Side-chain changes in a nanobody against a WXG repeat protein

The target is a WXG repeat protein from Pseudonocardiaceae, possibly a single domain of it. The site is mostly helical, with a short stretch of loop, and mixes aromatic and aliphatic side chains with several glutamates. All structures and binding outcomes described here are computed predictions, not measurements.

Target sequence: MDLTGNSGVDDTPAELAARAEEAARALYLRTSSTVDADSLASAGEMHEVLGSLKLVVESITRCLPELGIWLEERLWTGTLGGSTPAAAGYDELTESIFEVTSALSRAHRMSSALGRELQVAQAASVDLAKQ

Starting nanobody sequence: DVQLVESGGGLVQPGGSLRLSCVASGFKLERHFVGWVRQAPGKGLEWVSDIFFLGRTHYADSVKGRFAISRDNAKNTLYLQMNRLKPEDTAVYYCARHSGGGGGGTVSAYSIAGQGTQVTVSS

Predicted starting complex, target first:
């Protein structure tokens, strides 16, 4: 089953994020059934899943700074939300953007570390996949 | 109380360098977009540079490649390193907070609160 189809080429960032959530949730449901011995077909499939998860995390890691840059640029140009915010609300808006960008910076560090550990797990599973 | 205190100006020969400082009190520089504006003799204010929360920077074309803005959050201090100075860089330099009154890269987007520091580039 190909969840990504070709229709994703034209999707908005929000639609793409929603499809990523749907796929991740489906993966969780598919792997959480310990009664169902068919959840993973083989150690080879485990190796493939780890590799794909690593690639997902690497892509997330790359987009997190871009979200922060987008916010900063929109505040700098005065075009956030398509219009210049009122001067009375500017300090509150600036504080919100500071909190978002600070959290995205921390998330970027954590996501980078997660990607490295998935790489370790995938690499360690190579010999299991041969069996 | 919000205060911005500029310093580091002076008389320098063409091709020389200066480092301006702006010490902020009453607020944290890292929580605001901050930058430099200048006013040459007999002219209006001109935007020079700014620095964002994550350290991204923008520069006026007239100073790009010669000036470098930076921020030390521990000292709550904004800097402007000015290299290869030219006579047309002669101005009073002000540290300013981005206030949302106009588009980026314009002086109208900034609020000036300090007295400025004079930079004179002359033989």
């Amino acid at each position: 089953m190909d969840l990504t189809g070709n229709s994703g080429v034209d999707d908005t960032p929000a639609e793409l994020a929603a499809r990523a959530e749907e796929a991740a949730r489906a993966l969780y449901l598919r792997t959480s059934s310990t009664v169902d011995a068919d959840s993973l077909a083989s150690a080879g499939e485990m190796h493939e899943v780890l590799g794909s998860l690593k690639l997902v995390v690497e892509s997330i890691t790359r987009c997190l700074p871009e979200l922060g840059i987008w916010l900063e640029e929109r505040l700098w140009t005065g075009t956030l939300g398509g219009s210049t915010p009122a001067a009375a609300g500017y300090d509150e808006l600036t504080e919100s953007i500071f909190e978002v960008t600070s959290a995205l910076s921390r998330a970027h560090r954590m996501s980078s570390a997660l990607g490295r550990e998935l790489q370790v797990a995938q690499a360690a599973s190579v010999d299991l996949a041969k069996q | 109380d919000v205060q911005l205190v500029e310093s580091g100006g002076g008389l320098v020969q063409p091709g020389g360098s200066l480092r301006l400082s702006c010490v902020a009190s009453g607020f944290k520089l890292e929580r605001h977009f901050v930058g430099w504006v200048r006013q040459a003799p007999g002219k209006g204010l001109e935007w020079v540079s700014d620095i964002f929360f994550l350290g991204r920077t923008h520069y006026a074309d007239s100073v790009k490649g010669r000036f470098a803005i930076s921020r030390d959050n521990a000292k709550n201090t904004l800097y402007l390193q000015m290299n290869r100075l030219k006579p047309e860089d002669t101005a009073v330099y002000y540290c300013a907070r981005h206030s949302g009154g106009g588009g980026g890269g314009t002086v109208s987007a900034y609020s000036i609160a300090g007295q400025g520091t004079q930079v004179t580039v002359s033989s």

In the starting model, target Trp76 is surrounded by binder Phe33, Trp47, Asp50, Phe52 and His58, and forms hydrogen bonds with Asp50 and the backbone of Gly104. Binder Phe53 lies against target Glu72, Thr94, Ile97 and Phe98, while binder Arg56 forms a salt bridge with target Glu73. Each step changes the binder and is compared with the running best, initially this design.

The first step puts arginine in place of Gly100 and glutamine in place of Tyr110, and it scores below the starting design. Gly100 originally grazes target Pro85 and Tyr90, and Tyr110 only brushes target Trp76. The variant cannot be placed reliably on the target, so its contacts are unknown, and neither change can be singled out.

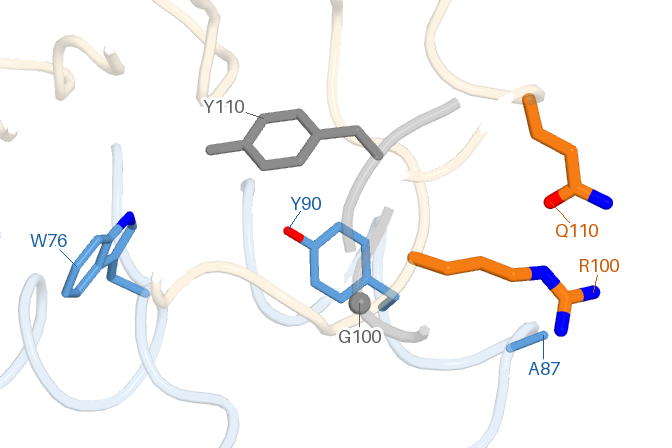
Arginine in place of Gly100 and glutamine in place of Tyr110, with old side chains gray, new ones orange, and target Trp76, Ala87 and Tyr90 blue. Here and below, any dashes link polar atoms that lie close in one sampled model; the discussion ignores those that don't recur across predictions.

Phenylalanine in place of Glu30 is predicted to be neutral. The new ring rests against target Phe98, which the glutamate hardly reaches, but the backbone of binder Leu54 loses its hydrogen bond to target Glu72. The gain and loss may offset each other, and the change is not kept.

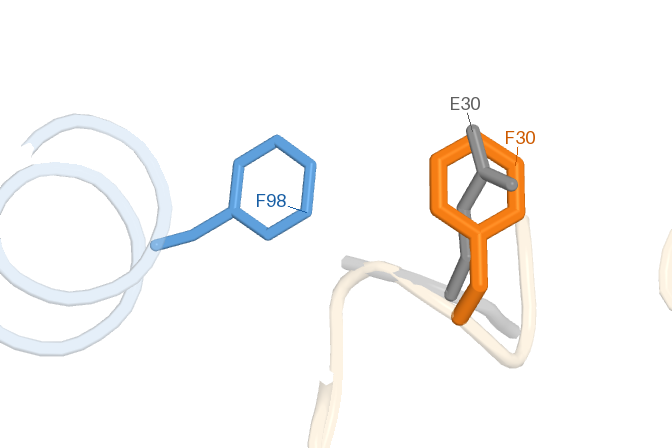
Phenylalanine in place of Glu30, shown with target Phe98.

Aspartate in place of Glu30, together with tyrosine in place of Phe33, is inferior by the score. Position 30 remains at the fringe of target Phe98. Tyr33 keeps the contacts with target Glu72 and Leu75 but loses Trp76, while binder Phe53 and Arg56 lose their packing against target Thr94 and Glu73, respectively. The added hydroxyl may fit poorly here, although its effect is not isolated.

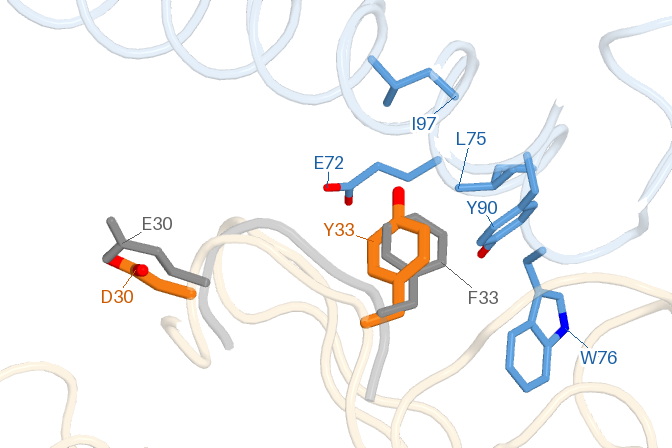
Tyrosine in place of Phe33 and aspartate in place of Glu30, with target Glu72, Leu75, Trp76, Tyr90 and Ile97.

With glycine in place of Phe52 and aspartate in place of Leu54, the design scores far below the running best. Phe52 had covered target Glu72, Glu73 and Trp76, and Leu54 had lain against Glu72 and Thr101. No dependable bound arrangement emerges for the variant. Removing a ring and bringing a negative charge near glutamates are both plausible costs.

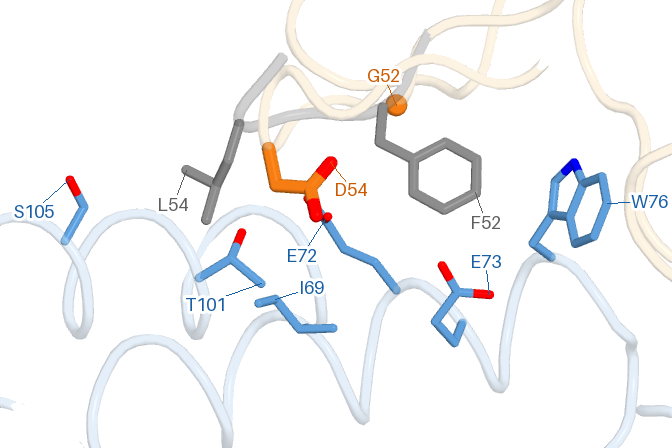
Glycine in place of Phe52 and aspartate in place of Leu54, laid onto the earlier design's pose, with target Ile69, Glu72, Glu73, Trp76, Thr101 and Ser105.

Valine in place of Phe53 is predicted to be deleterious. The phenylalanine spans target Glu72, Thr94, Ile97 and Phe98, and its backbone forms a hydrogen bond with Glu72. Valine is probably too short to cover this largely nonpolar patch, though the variant's placement is too uncertain to confirm it. The starting design remains the running best.

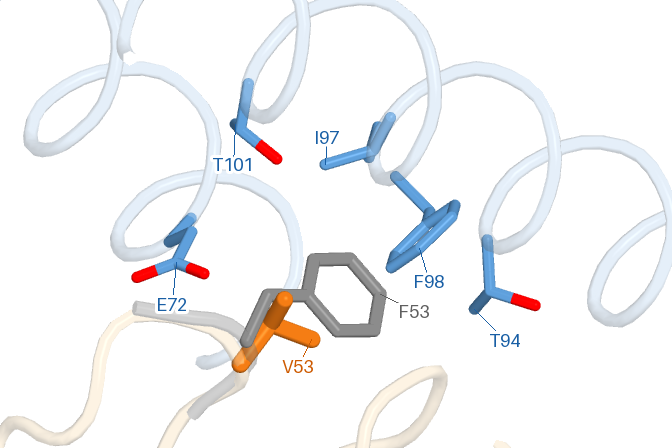
Valine in place of Phe53, with target Glu72, Thr94, Ile97, Phe98 and Thr101.

The next step combines isoleucine in place of Phe33 with leucine in place of His98, and it scores above the running best. Ile33 retains target Leu75 and Trp76 while giving up Glu72. Leu98 loses the histidine's hydrogen bond to target Tyr90, but still packs against that ring and now reaches Trp76. Binder Leu54 also shifts from target Thr101 to Ser105. Aliphatic side chains may fit this hydrophobic surface more closely, but the credit belongs to the pair. Both changes are carried forward.

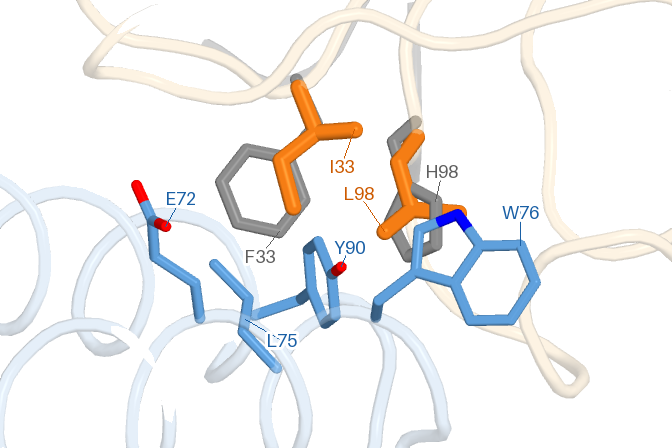
Isoleucine in place of Phe33 and leucine in place of His98, with target Glu72, Leu75, Trp76 and Tyr90.

Tryptophan in place of Phe52 is far inferior by the score. The larger ring still meets target Glu72 and Trp76, but contacts Leu75 instead of Glu73, and binder His58 loses its hydrogen bond to Glu73. The extra bulk appears to disturb the neighbouring polar contact, and Phe52 stays.

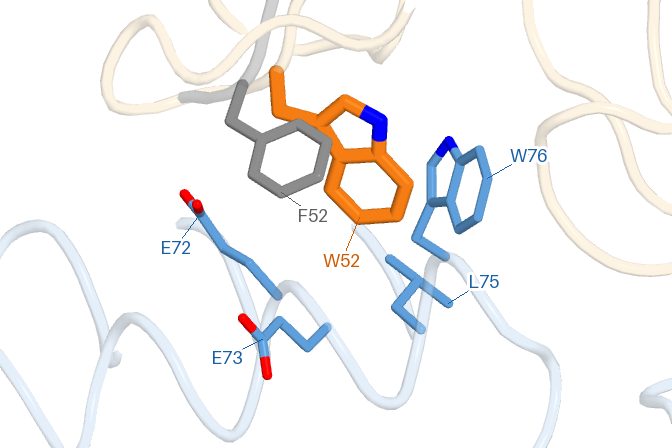
Tryptophan in place of Phe52, with target Glu72, Glu73, Leu75 and Trp76.

Alanine in place of Gly104 is predicted to be strongly deleterious. The hydrogen bond between this residue's backbone and that of target Trp76 survives, and alanine adds packing against Trp76. Elsewhere, binder Leu54 gains target Gly68, Glu72 and Thr101, but Ile33 and Asp50 no longer pack against Trp76, and Phe53 loses target Leu75. Even a methyl group may be enough to displace other side chains from around the tryptophan.

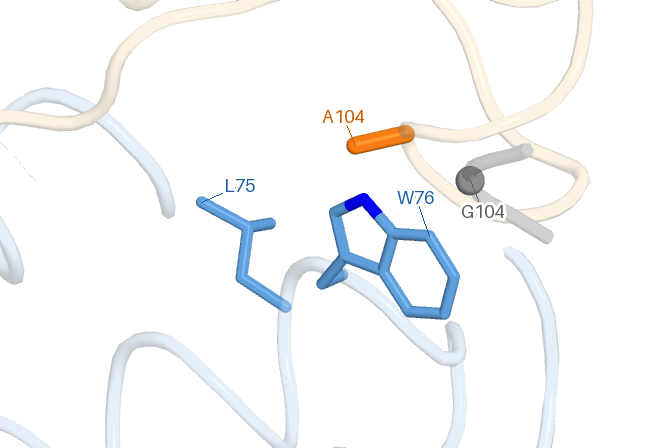
Alanine in place of Gly104, with target Leu75 and Trp76.

A variant with phenylalanine in place of Arg31 and tyrosine in place of Gly102 scores far below the running best. Position 31 contacts target Phe98 either way, position 102 has no lasting target contact in either form, and binder Leu54 regains target Thr101. These contacts do not explain so large a drop. Loss of a positive charge near an acidic surface, or of loop flexibility, could contribute.

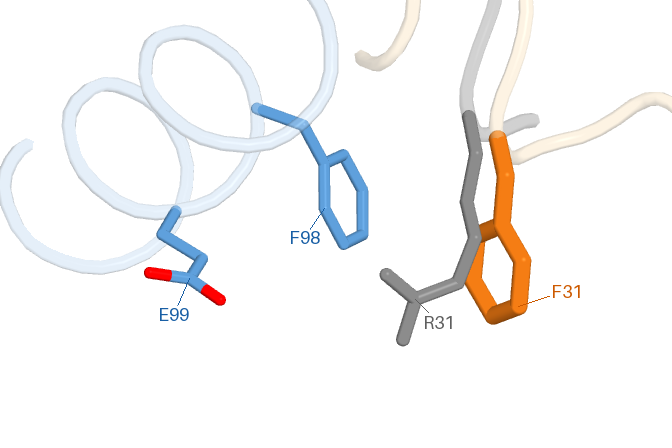
Phenylalanine in place of Arg31, with target Phe98 and Glu99.

Arginine in place of Leu54 is superior by the score. Whereas the leucine rests against target Ser105, the arginine packs against Ser102 and forms a hydrogen bond with it. A long hydrogen-bond donor seems suited to this polar edge of the site, and its charge may complement the acidic surroundings. Arg54 joins the running best.

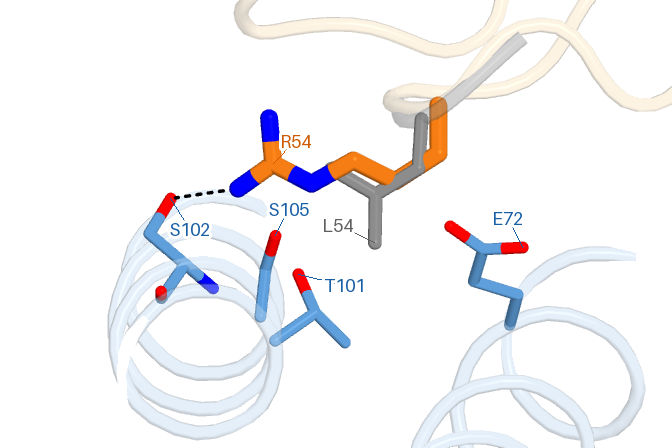
Arginine in place of Leu54, with target Glu72, Thr101, Ser102 and Ser105.

Lysine in place of His58 is predicted to be beneficial. A salt bridge with target Glu73 replaces the histidine's hydrogen bond, and contact with target Trp76 is preserved. The charge pairing apparently outweighs the packing lost between binder Asp50 and Trp76 and between binder Arg56 and Glu73. Lys58 is carried forward.

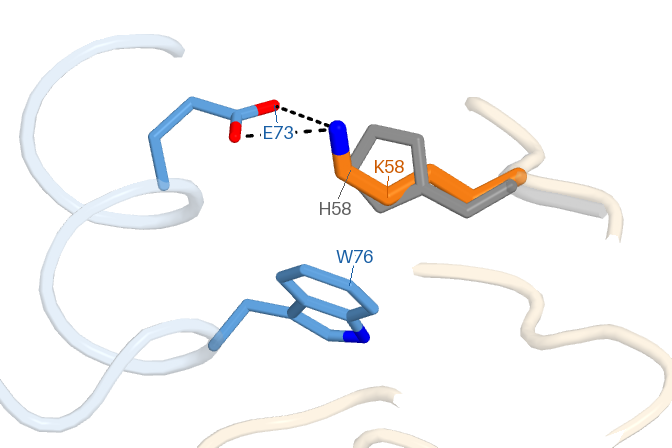
Lysine in place of His58, with target Glu73 and Trp76.

Tryptophan in place of Lys58 scores below the running best. It still lies against target Trp76, and binder Asp50 recovers its packing there, but the salt bridge with target Glu73 disappears. Histidine, lysine and tryptophan all touch Trp76 from this position, which suggests that the lysine's advantage comes from its pairing with the glutamate.

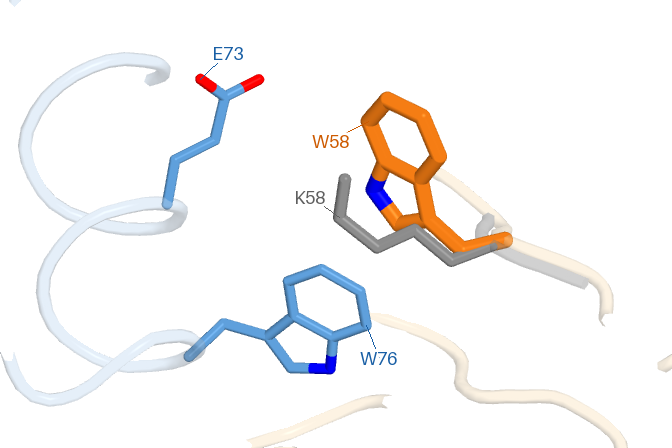
Tryptophan in place of Lys58, with target Glu73 and Trp76.

Isoleucine in place of Asp50, combined with valine in place of Gly100, is inferior by the score. Ile50 exchanges a hydrogen bond to target Trp76 for nonpolar contact. Val100 settles against target Ala87, where glycine only skims Ala86, Ala87 and Tyr90. Binder Phe53 regains its backbone hydrogen bond to target Glu72, and Arg56 its packing against Glu73. Losing the bond to Trp76 may outweigh these gains, although the valine could also be responsible.

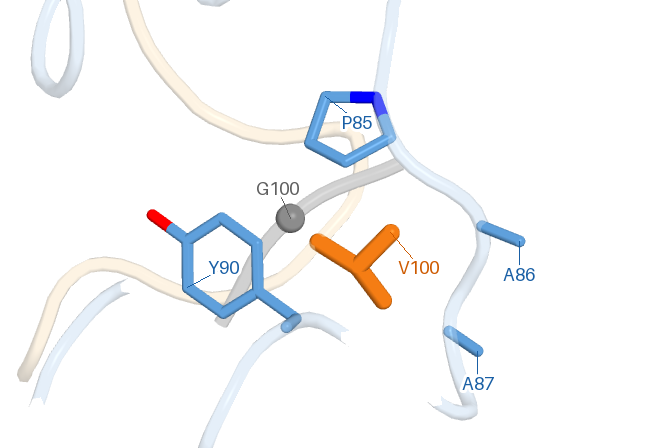
Valine in place of Gly100, with target Pro85, Ala86, Ala87 and Tyr90.

Together, tryptophan in place of Arg31 and methionine in place of Phe53 are predicted to be deleterious. In the running best, Arg31 forms salt bridges with target Glu95 and Glu99 and touches Phe98, and tryptophan keeps only the Phe98 contact. Met53 retains target Leu75, Ile97 and Phe98 but loses Glu72 and Thr94. Backbone bonding to target Trp76 moves from binder Gly104 to Gly102 and Gly103, with Gly102 also bonding to Thr77. Either the lost salt bridges or the reduced packing could account for the result.

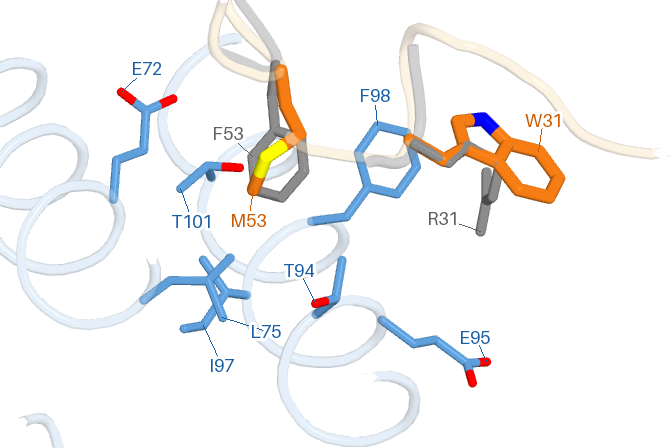
Methionine in place of Phe53 and tryptophan in place of Arg31, with target Glu72, Leu75, Thr94, Glu95, Ile97, Phe98 and Thr101.

With lysine in place of Phe52, the design scores below the running best. Like the ring, lysine lies against target Glu72 and Trp76, and it gains no salt bridge despite the nearby glutamates. Binder Asp50 adds packing against Trp76, while Gly102 bonds to the backbone of target Trp76 and Thr77 as Gly104 lets go. A flexible, charged chain probably fills this space less well than a phenyl ring.

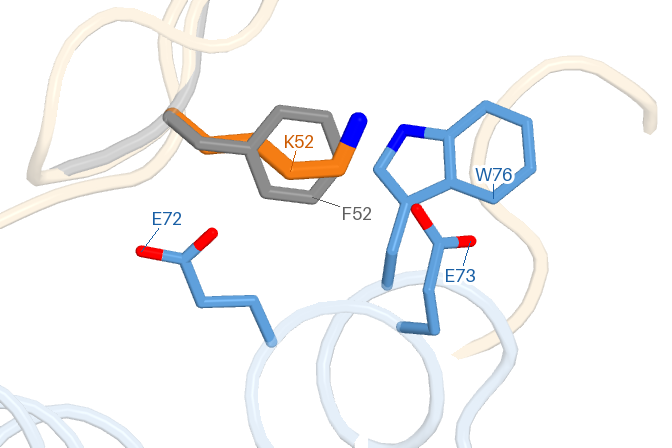
Lysine in place of Phe52, with target Glu72, Glu73 and Trp76.

Isoleucine in place of Ser99 scores about level with the running best. Serine makes only glancing contact with target Ala87 and Tyr90, and isoleucine only with Tyr90. Binder Arg97 gains a salt bridge with target Asp91 as Arg31 loses its bridge with Glu95. Binder Arg56 regains packing against target Glu73, and the backbone bond to Trp76 passes from Gly104 to Gly102. These exchanges seem to balance, and Ser99 is retained.

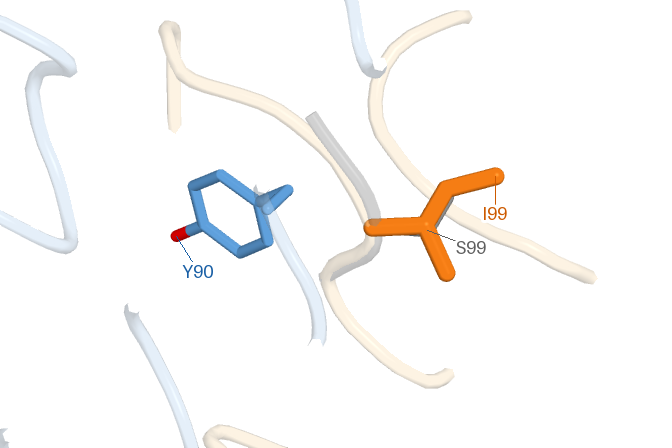
Isoleucine in place of Ser99, with target Tyr90.

The best design overall carries isoleucine in place of Phe33, arginine in place of Leu54, lysine in place of His58 and leucine in place of His98. It scores far above the starting design, and its interface is modelled with confidence.

Final nanobody sequence: DVQLVESGGGLVQPGGSLRLSCVASGFKLERHIVGWVRQAPGKGLEWVSDIFFRGRTKYADSVKGRFAISRDNAKNTLYLQMNRLKPEDTAVYYCARLSGGGGGGTVSAYSIAGQGTQVTVSS

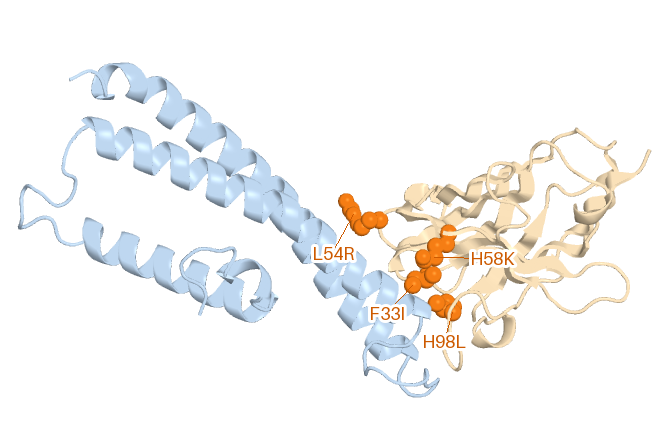
The whole final complex, with the target pale blue, the binder pale orange, and the side chains that differ from the start as orange spheres.

The predictions favor a binder that encloses target Trp76 without crowding it. Binder Trp47, Phe52 and the aliphatic pair Ile33 and Leu98 supply the packing, with the pair also reaching target Leu75 and Tyr90, while Asp50 and the backbone of Gly104 supply hydrogen bonds. Phenylalanine is preferred to tryptophan or lysine at position 52, and glycine to alanine at 104. At position 53, phenylalanine is the best of the side chains tried for the patch formed by target Thr94, Ile97 and Phe98.

Around this core, the predictions favor positive side chains that reach the target's glutamates: binder Arg31 for Glu95 and Glu99, Arg56 for Glu72 and Glu73, and Lys58 for Glu73. Arginine is also favored at position 54, although its bond to target Ser102 is not among the final model's main contacts. They argue against trading the charges at 31 and 58 for aromatic rings, removing the hydrogen bond at 50, or enlarging the loop glycines at 100 and 102, though of these only position 58 is tested alone. Added nonpolar contact brings no predicted gain in binding where it costs a salt bridge or loosens the fit around Trp76.